Reshaping a nanobody against a NUDIX domain protein

The surface this nanobody covers, on a NUDIX domain-containing protein from Actinomycetes, combines strands, helices and loops, with greasy patches lying beside acidic side chains. All structures and binding changes here are computed predictions, not measurements.

The target sequence: MRRRIVRIATPTYTLGSVVLVMDEDRTRLLMLRQPPGRRWSLPAGLLNRREQPVEGGRRELAEETGIEADLAELVPADPCAVVHTSGRWVDNVFRLVRDPATTEITVDGHEVWDAAWHPVDDLPEMTRATAKLLAHYGLGPLAAGDPATEPPAAA

The starting nanobody: QVQLQESGGGLVQSGGSLRLSCAASRNILSFILMGWYRQAPGNQRELVASITSDGSTNYVDSVKGRFTISRDIAENTVYLQMNSLNPEDTAVYYCKGILEIGIVNVGYWGKGTQVTVSS

Predicted structure:
Amino acid sequence: MRRRIVRIATPTYTLGSVVLVMDEDRTRLLMLRQPPGRRWSLPAGLLNRREQPVEGGRRELAEETGIEADLAELVPADPCAVVHTSGRWVDNVFRLVRDPATTEITVDGHEVWDAAWHPVDDLPEMTRATAKLLAHYGLGPLAAGDPATEPPAAA
Amino acid sequence: QVQLQESGGGLVQSGGSLRLSCAASRNILSFILMGWYRQAPGNQRELVASITSDGSTNYVDSVKGRFTISRDIAENTVYLQMNSLNPEDTAVYYCKGILEIGIVNVGYWGKGTQVTVSS
Repeated sequence: MRRRIVRIATPTYTLGSVVLVMDEDRTRLLMLRQPPGRRWSLPAGLLNRREQPVEGGRRELAEETGIEADLAELVPADPCAVVHTSGRWVDNVFRLVRDPATTEITVDGHEVWDAAWHPVDDLPEMTRATAKLLAHYGLGPLAAGDPATEPPAAA
Repeated sequence: QVQLQESGGGLVQSGGSLRLSCAASRNILSFILMGWYRQAPGNQRELVASITSDGSTNYVDSVKGRFTISRDIAENTVYLQMNSLNPEDTAVYYCKGILEIGIVNVGYWGKGTQVTVSS
């Protein structure tokens, strides 16, 4: 009885990886749009079984944007991980430096409708989850600290 | 684990009807979108019909007026009623559900069910 109760009470998490693709000066951010919504998000996905977070970030980036990166180019962000408001999902966050002028982007048009660079001071309308994640990195509408726009629980 | 299981496919004569079912392992309202896709040999998989969590539906033009997507929330099941079938509707039909997980939209597919329409 006690062991079953402890196992039920032990939290479990779904793990994903997110890649913040920016130019060297951090003036532009690569964002995606995926069906069914019009709102933007980031290169990201859930980890496969036994996949390391940096490998998951590289895989999802390539699949969603066509951008090929070496594992060494994917540097942990600060903070390196974010626990989402639900408390059941953790994203491991990496940074990748790329030049918008020379970086080819290829989307499949089915799972990813669009991918584009956006000025960090003029980011497009994004999903609520994306806005909350970006706020941890000083980006997006929730990083401004306006109480009317803050998420109900950041941690 | 999310699982989607299709049923109701089979062989039917032109002009006939079939109803496909997609049983989900979780509350179907938790998906931001559920839908039916089909793939005929030699073709890409294509959307047939979709339904959002708020109940809005969408159809590809070739099936409008003939197919109806619906759901039974209590049974966690999405349906595709297919009327006035013709041989061009022959395909494997797949159920898809989209979950919003963190910042990611994750698509889940069923295994598919064969629909064959004879002339």

Numbering runs sequentially along each chain, without an antibody scheme. Swaps are always in the binder, at positions 32 and 33 of CDR1 or within CDR3. Each candidate is built on and compared with the current lead, initially the starting nanobody.

What does I32Y + I101R + N105H do? I32 rests on target P36, I101 lies against target W89, and N105 hydrogen-bonds to the backbone of target P35. The result is a predicted loss. The model cannot place this binder confidently, leaving no contacts to explain it.

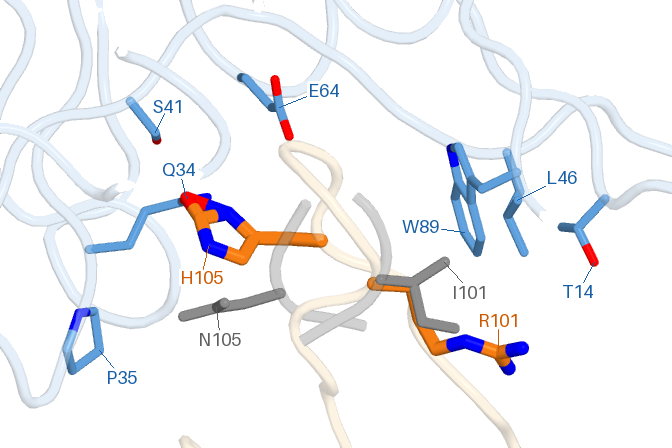
N105H and I101R near target P35 and W89, with old side chains in gray, new ones in orange and target residues in blue. Here and below, any dashes link polar atoms that lie close in one sampled model; only those that persist from model to model count as bonds in the text.

How about I32L + I101V + G102T? The isoleucines touch target P36 and W89, while G102 grazes target W89 and A129. Predicted binding is reduced. No dependable binding geometry emerges, so the cause stays open.

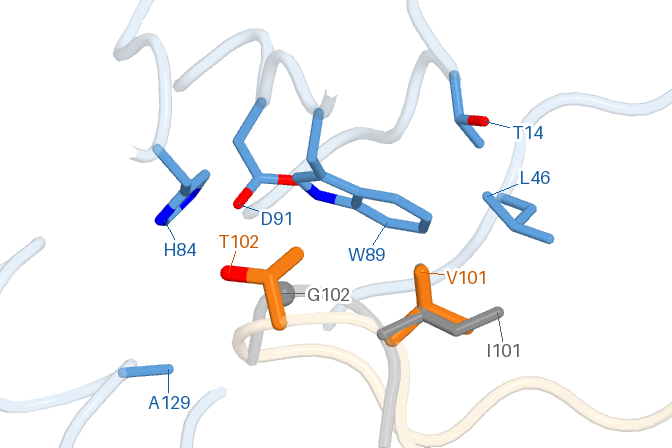
G102T and I101V near target W89 and A129.

Can I98P replace a side chain that only brushes target P35? The swap is predicted to be damaging. Its placement is uncertain, but proline may restrict the CDR3 backbone unhelpfully.

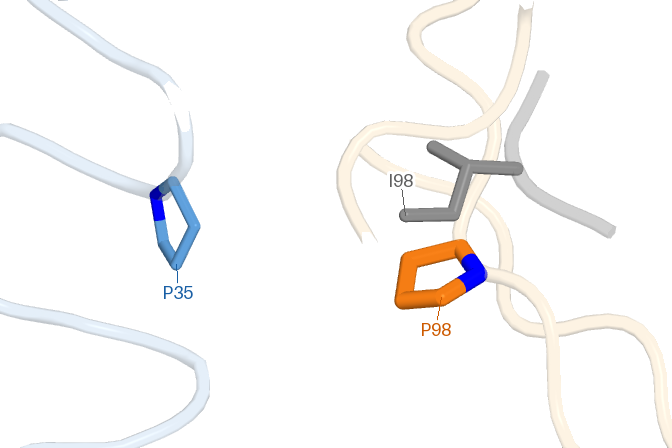
I98P beside target P35.

What happens with L33R + I103Y + N105V? L33 touches target P36, I103 nestles among target V18, L42, A44, A129, T130 and L133, and N105 bonds to the target's P35 backbone. This is predicted to diminish binding. The modelled complex is too uncertain to single out a swap.

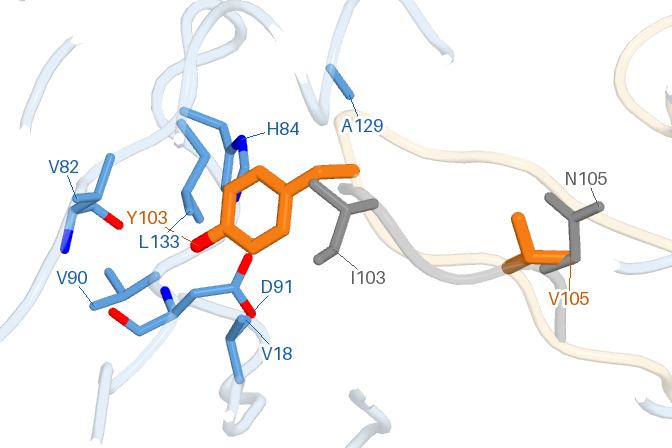
I103Y and N105V laid onto the earlier design's pose, with target V18, A129 and L133.

And L33Y + V104Y + V106L? The old residues meet target P36, the A44 and G45 pair, and L46, respectively. This brings a large predicted gain and becomes the current lead. The binder shifts, with Y33 reaching target P35, H110 and E111, and L106 staying on target L46. Y104 spreads across target G16, V18, A44, G45, L46, W89 and D91, hydrogen-bonding to D91. Its flat ring plausibly suits a surface that glycines leave open, though the swaps share the credit.

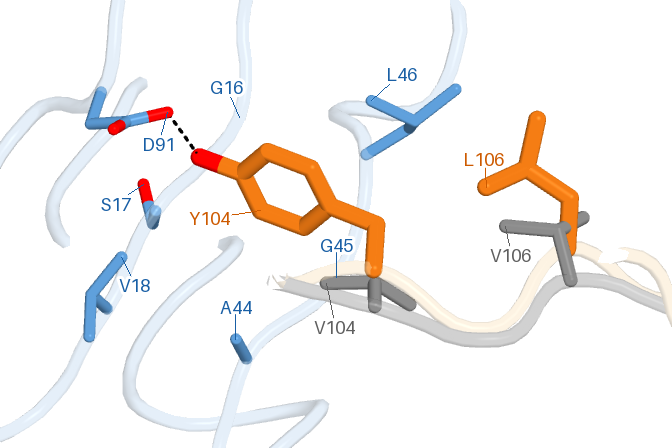
V104Y and V106L against target G16, G45, L46 and D91.

What does I32V change, where isoleucine now touches target P35 and P36? Predicted binding is improved, and the swap joins the lead. Valine touches the same prolines, while binder N105 loses a hydrogen bond to target Q34. The contacts do not explain the gain.

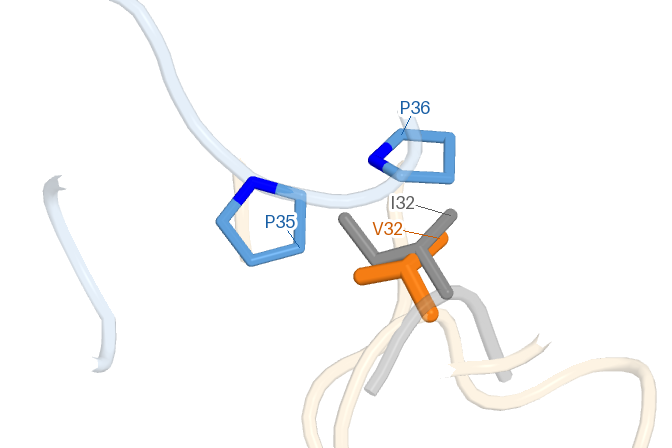
I32V beside target P35 and P36.

How does Y33I + Y104R + L106V fare? Y33 meets target P35 and E111, Y104 covers the strand surface around target G45 and D91, and L106 touches target L46. Predicted binding is sharply reduced. I33 keeps only P35, V106 still meets L46, and R104 retains just A44 and G45. Lost ring coverage is a likely contributor.

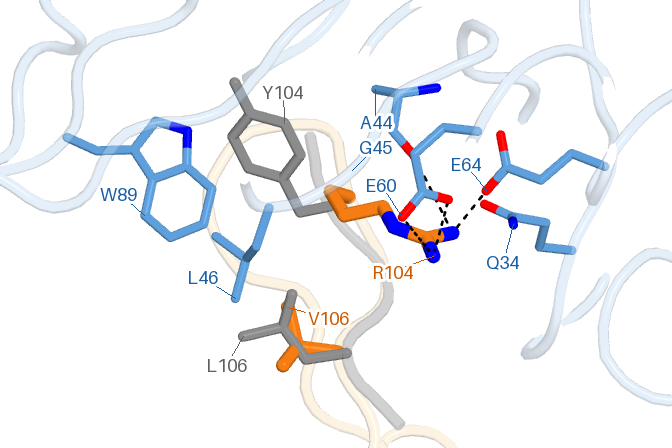
Y104R and L106V near target A44, G45 and L46.

What about Y104K alone, replacing the ring bonded to target D91? It is predicted to strongly destabilize the complex. No reliable arrangement is found, but a flexible, charged chain probably substitutes poorly for a broad ring.

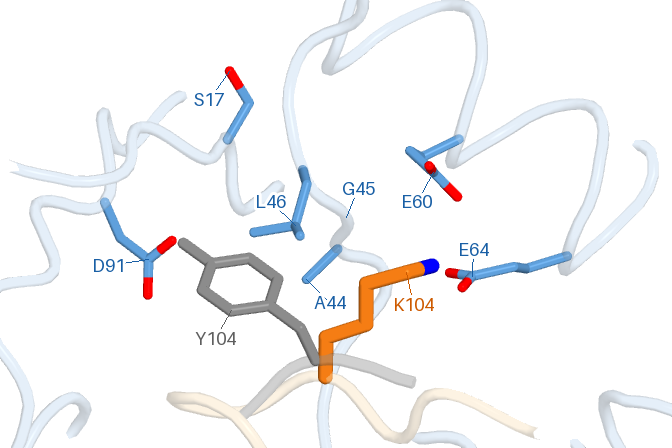
Y104K near target G45, L46 and D91.

Where does K96L + N105F + G107S take the design? K96 forms a salt bridge with target E111, N105 skims target Q34 and P35, and G107 has no steady partner. The combination is predicted to boost binding and is carried forward. L96 only grazes target H110, but S107 hydrogen-bonds to E111, and F105 lies against target Q34, S41 and T127. Binder Y33 trades E111 for target W113, and framework Y37 and R45 engage H110. The added contacts may outweigh the lost salt bridge.

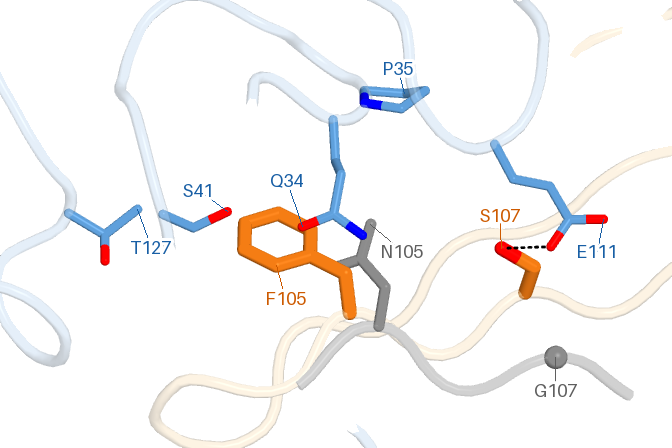
N105F and G107S with target Q34, S41, E111 and T127.

What comes of V32M + Y104H + L106V? V32 touches target P36, Y104 spans the strands to target D91, and L106 meets target L46. A large predicted loss follows. M32 and V106 keep those partners. H104 hydrogen-bonds to D91 and the target's G45 backbone but misses target V18 and W89, suggesting that polar bonds cannot replace the larger ring's reach.

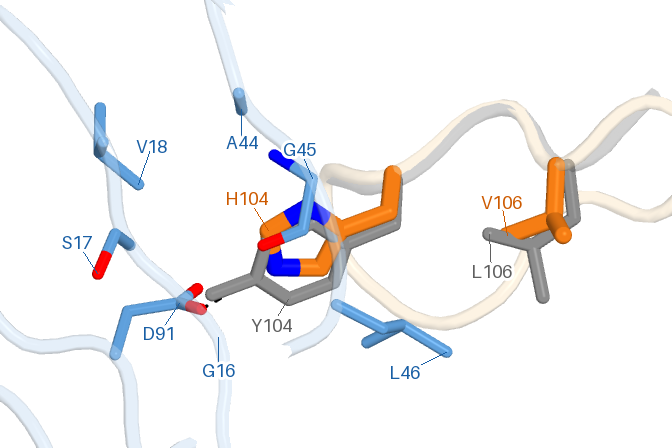
Y104H and L106V with target V18, G45, L46 and D91.

How does the complex respond to Y33T + Y104V + L106R? Y33 lies against target P35, P36 and W113, Y104 covers the strands, and L106 touches target L46. The set is predicted to be severely damaging. The binder's position is unresolved, though removing both rings and putting charge beside a leucine could each hurt.

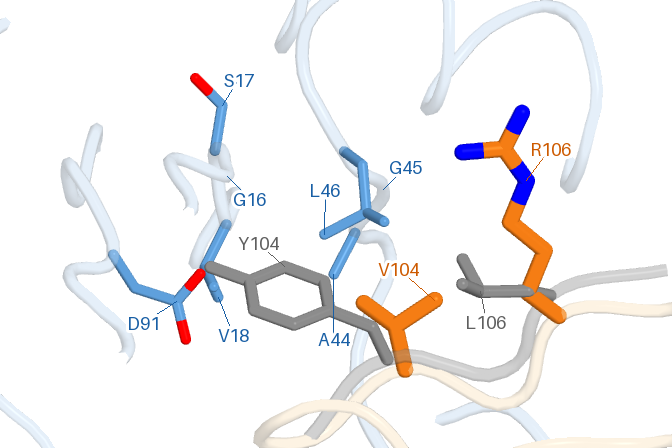
Y104V and L106R near target G45, L46 and D91.

What about I98F, where isoleucine now sits against target P35? It is predicted to diminish binding. F98 keeps P35 and adds target E111, but binder I101 loses target W89. The extra bulk may displace the loop.

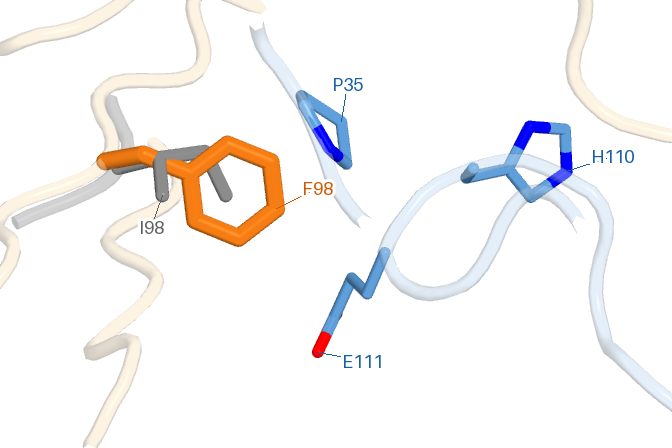
I98F near target P35, H110 and E111.

How does I103T + Y104L + S107G compare? I103 touches target V18, D91, A129 and L133, Y104 bonds to D91, and S107 bonds to target E111. Predicted binding is reduced. T103 gains a hydrogen bond to D91 but loses V18, and G107 scarcely reaches E111. L104 keeps target A44, G45, L46 and W89 while giving up G16, V18 and D91. The smaller side chains probably leave the site underfilled.

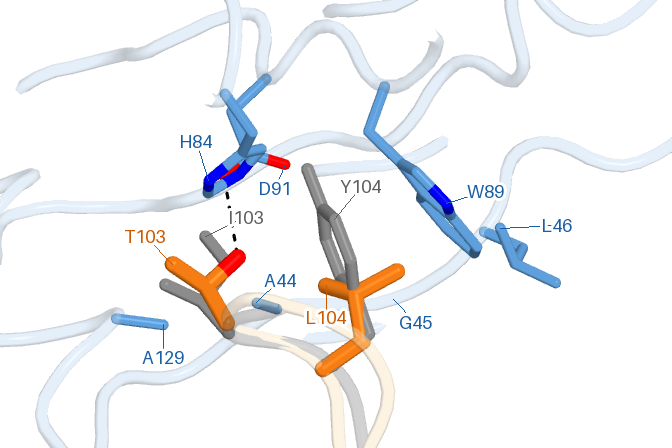
Y104L and I103T with target L46, W89, D91 and A129.

And Y33F + Y104N + S107V? Y33 meets target P35, P36 and W113, while Y104 and S107 hydrogen-bond to target D91 and E111, respectively. The predicted loss is large. F33 preserves its contacts, and V107 touches E111 without bonding. N104 bonds to D91 and the target's G45 backbone but covers little surface, which may matter most.

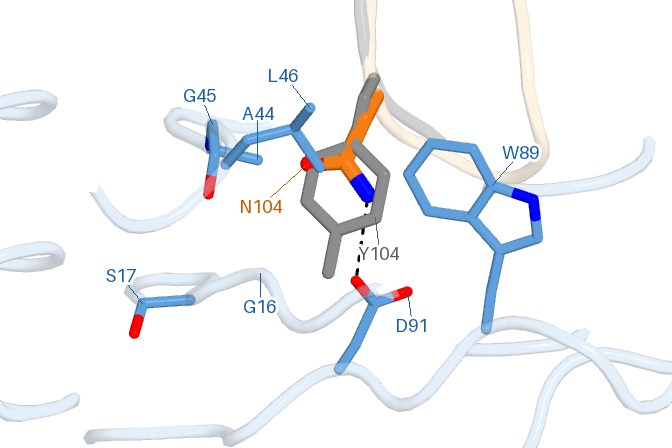
Y104N with target G45, W89 and D91.

What does Y104R do alone, in place of the tyrosine bonded to target D91? Predicted binding falls steeply. Arginine forms a salt bridge with D91 and touches target A44, G45 and L46, but leaves G16, V18 and W89. Charge pairing apparently cannot repay the lost fit.

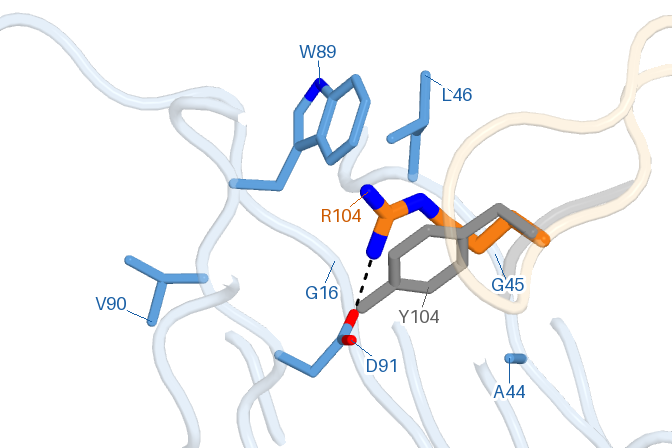
Y104R with target G45, L46, W89 and D91.

How about Y33I + Y104F + F105K? Y33 touches the target's prolines and W113, Y104 covers the strands and bonds to target D91, and F105 meets target Q34, S41 and T127. This is predicted to greatly destabilize the complex. I33 touches only P36, and K105 keeps Q34 and bonds to the target's P35 backbone. F104 retains tyrosine's footprint without the hydrogen bond. The hydroxyl may matter, but so may the rings lost at 33 and 105.

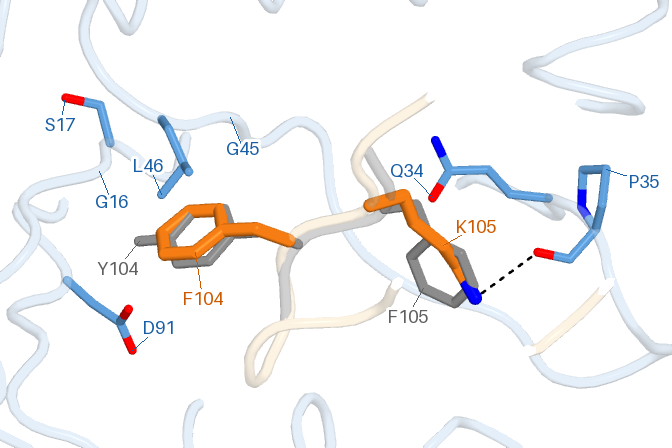
Y104F and F105K with target Q34, P35, G45 and D91.

What does F105Y do to the ring lying against target Q34, S41 and T127? Predicted binding is essentially unchanged, and the current lead stays. Y105 keeps Q34 and S41 but loses T127, and its hydroxyl offers no evident benefit.

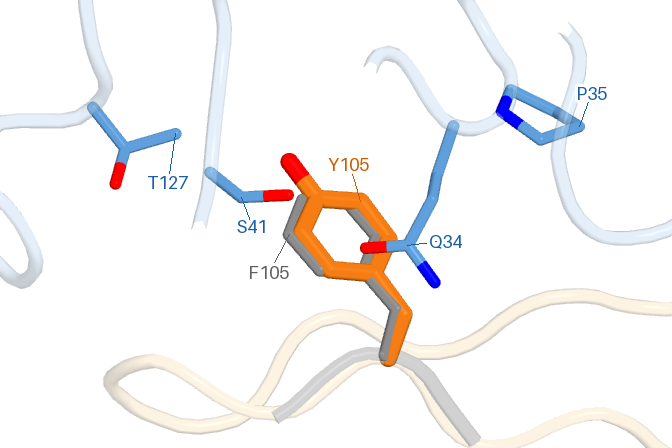
F105Y with target Q34, S41 and T127.

The best design overall carries I32V + L33Y + K96L + V104Y + N105F + V106L + G107S. Its interface is modelled with confidence, and it shows a large predicted gain over the start.

Its sequence: QVQLQESGGGLVQSGGSLRLSCAASRNILSFVYMGWYRQAPGNQRELVASITSDGSTNYVDSVKGRFTISRDIAENTVYLQMNSLNPEDTAVYYCLGILEIGIYFLSYWGKGTQVTVSS

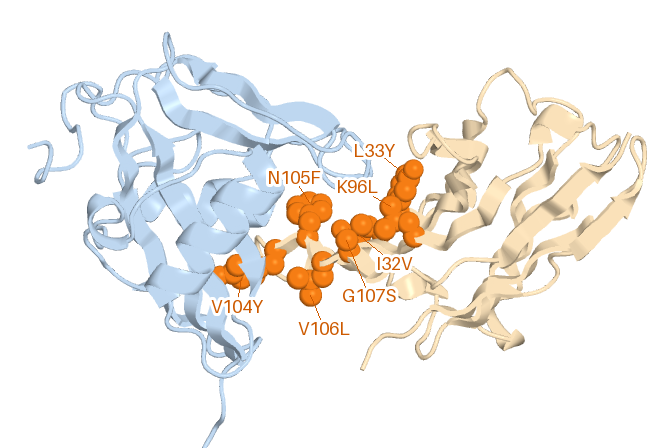
The whole final complex, with the target in pale blue, the binder in pale orange and side chains that differ from the start as orange spheres.

The predictions favor tyrosine at binder position 104 above all, covering the target's strands around G16, V18, G45 and W89 while hydrogen-bonding to D91. Around it, they favor hydrophobic I101 against target W89, I103 against target V18, A129 and L133, and L106 against target L46. For the target's loops, they favor valine at 32 by P36, an aromatic at 33 by the prolines and W113, phenylalanine or tyrosine at 105 by Q34 and S41, and serine at 107 bonding to E111. Framework Y37, R45 and W109 add support at target H110. Many of these preferences rest on combined swaps. The clearest things to avoid are lysine or arginine at 104, despite the acid nearby, and proline or phenylalanine at 98.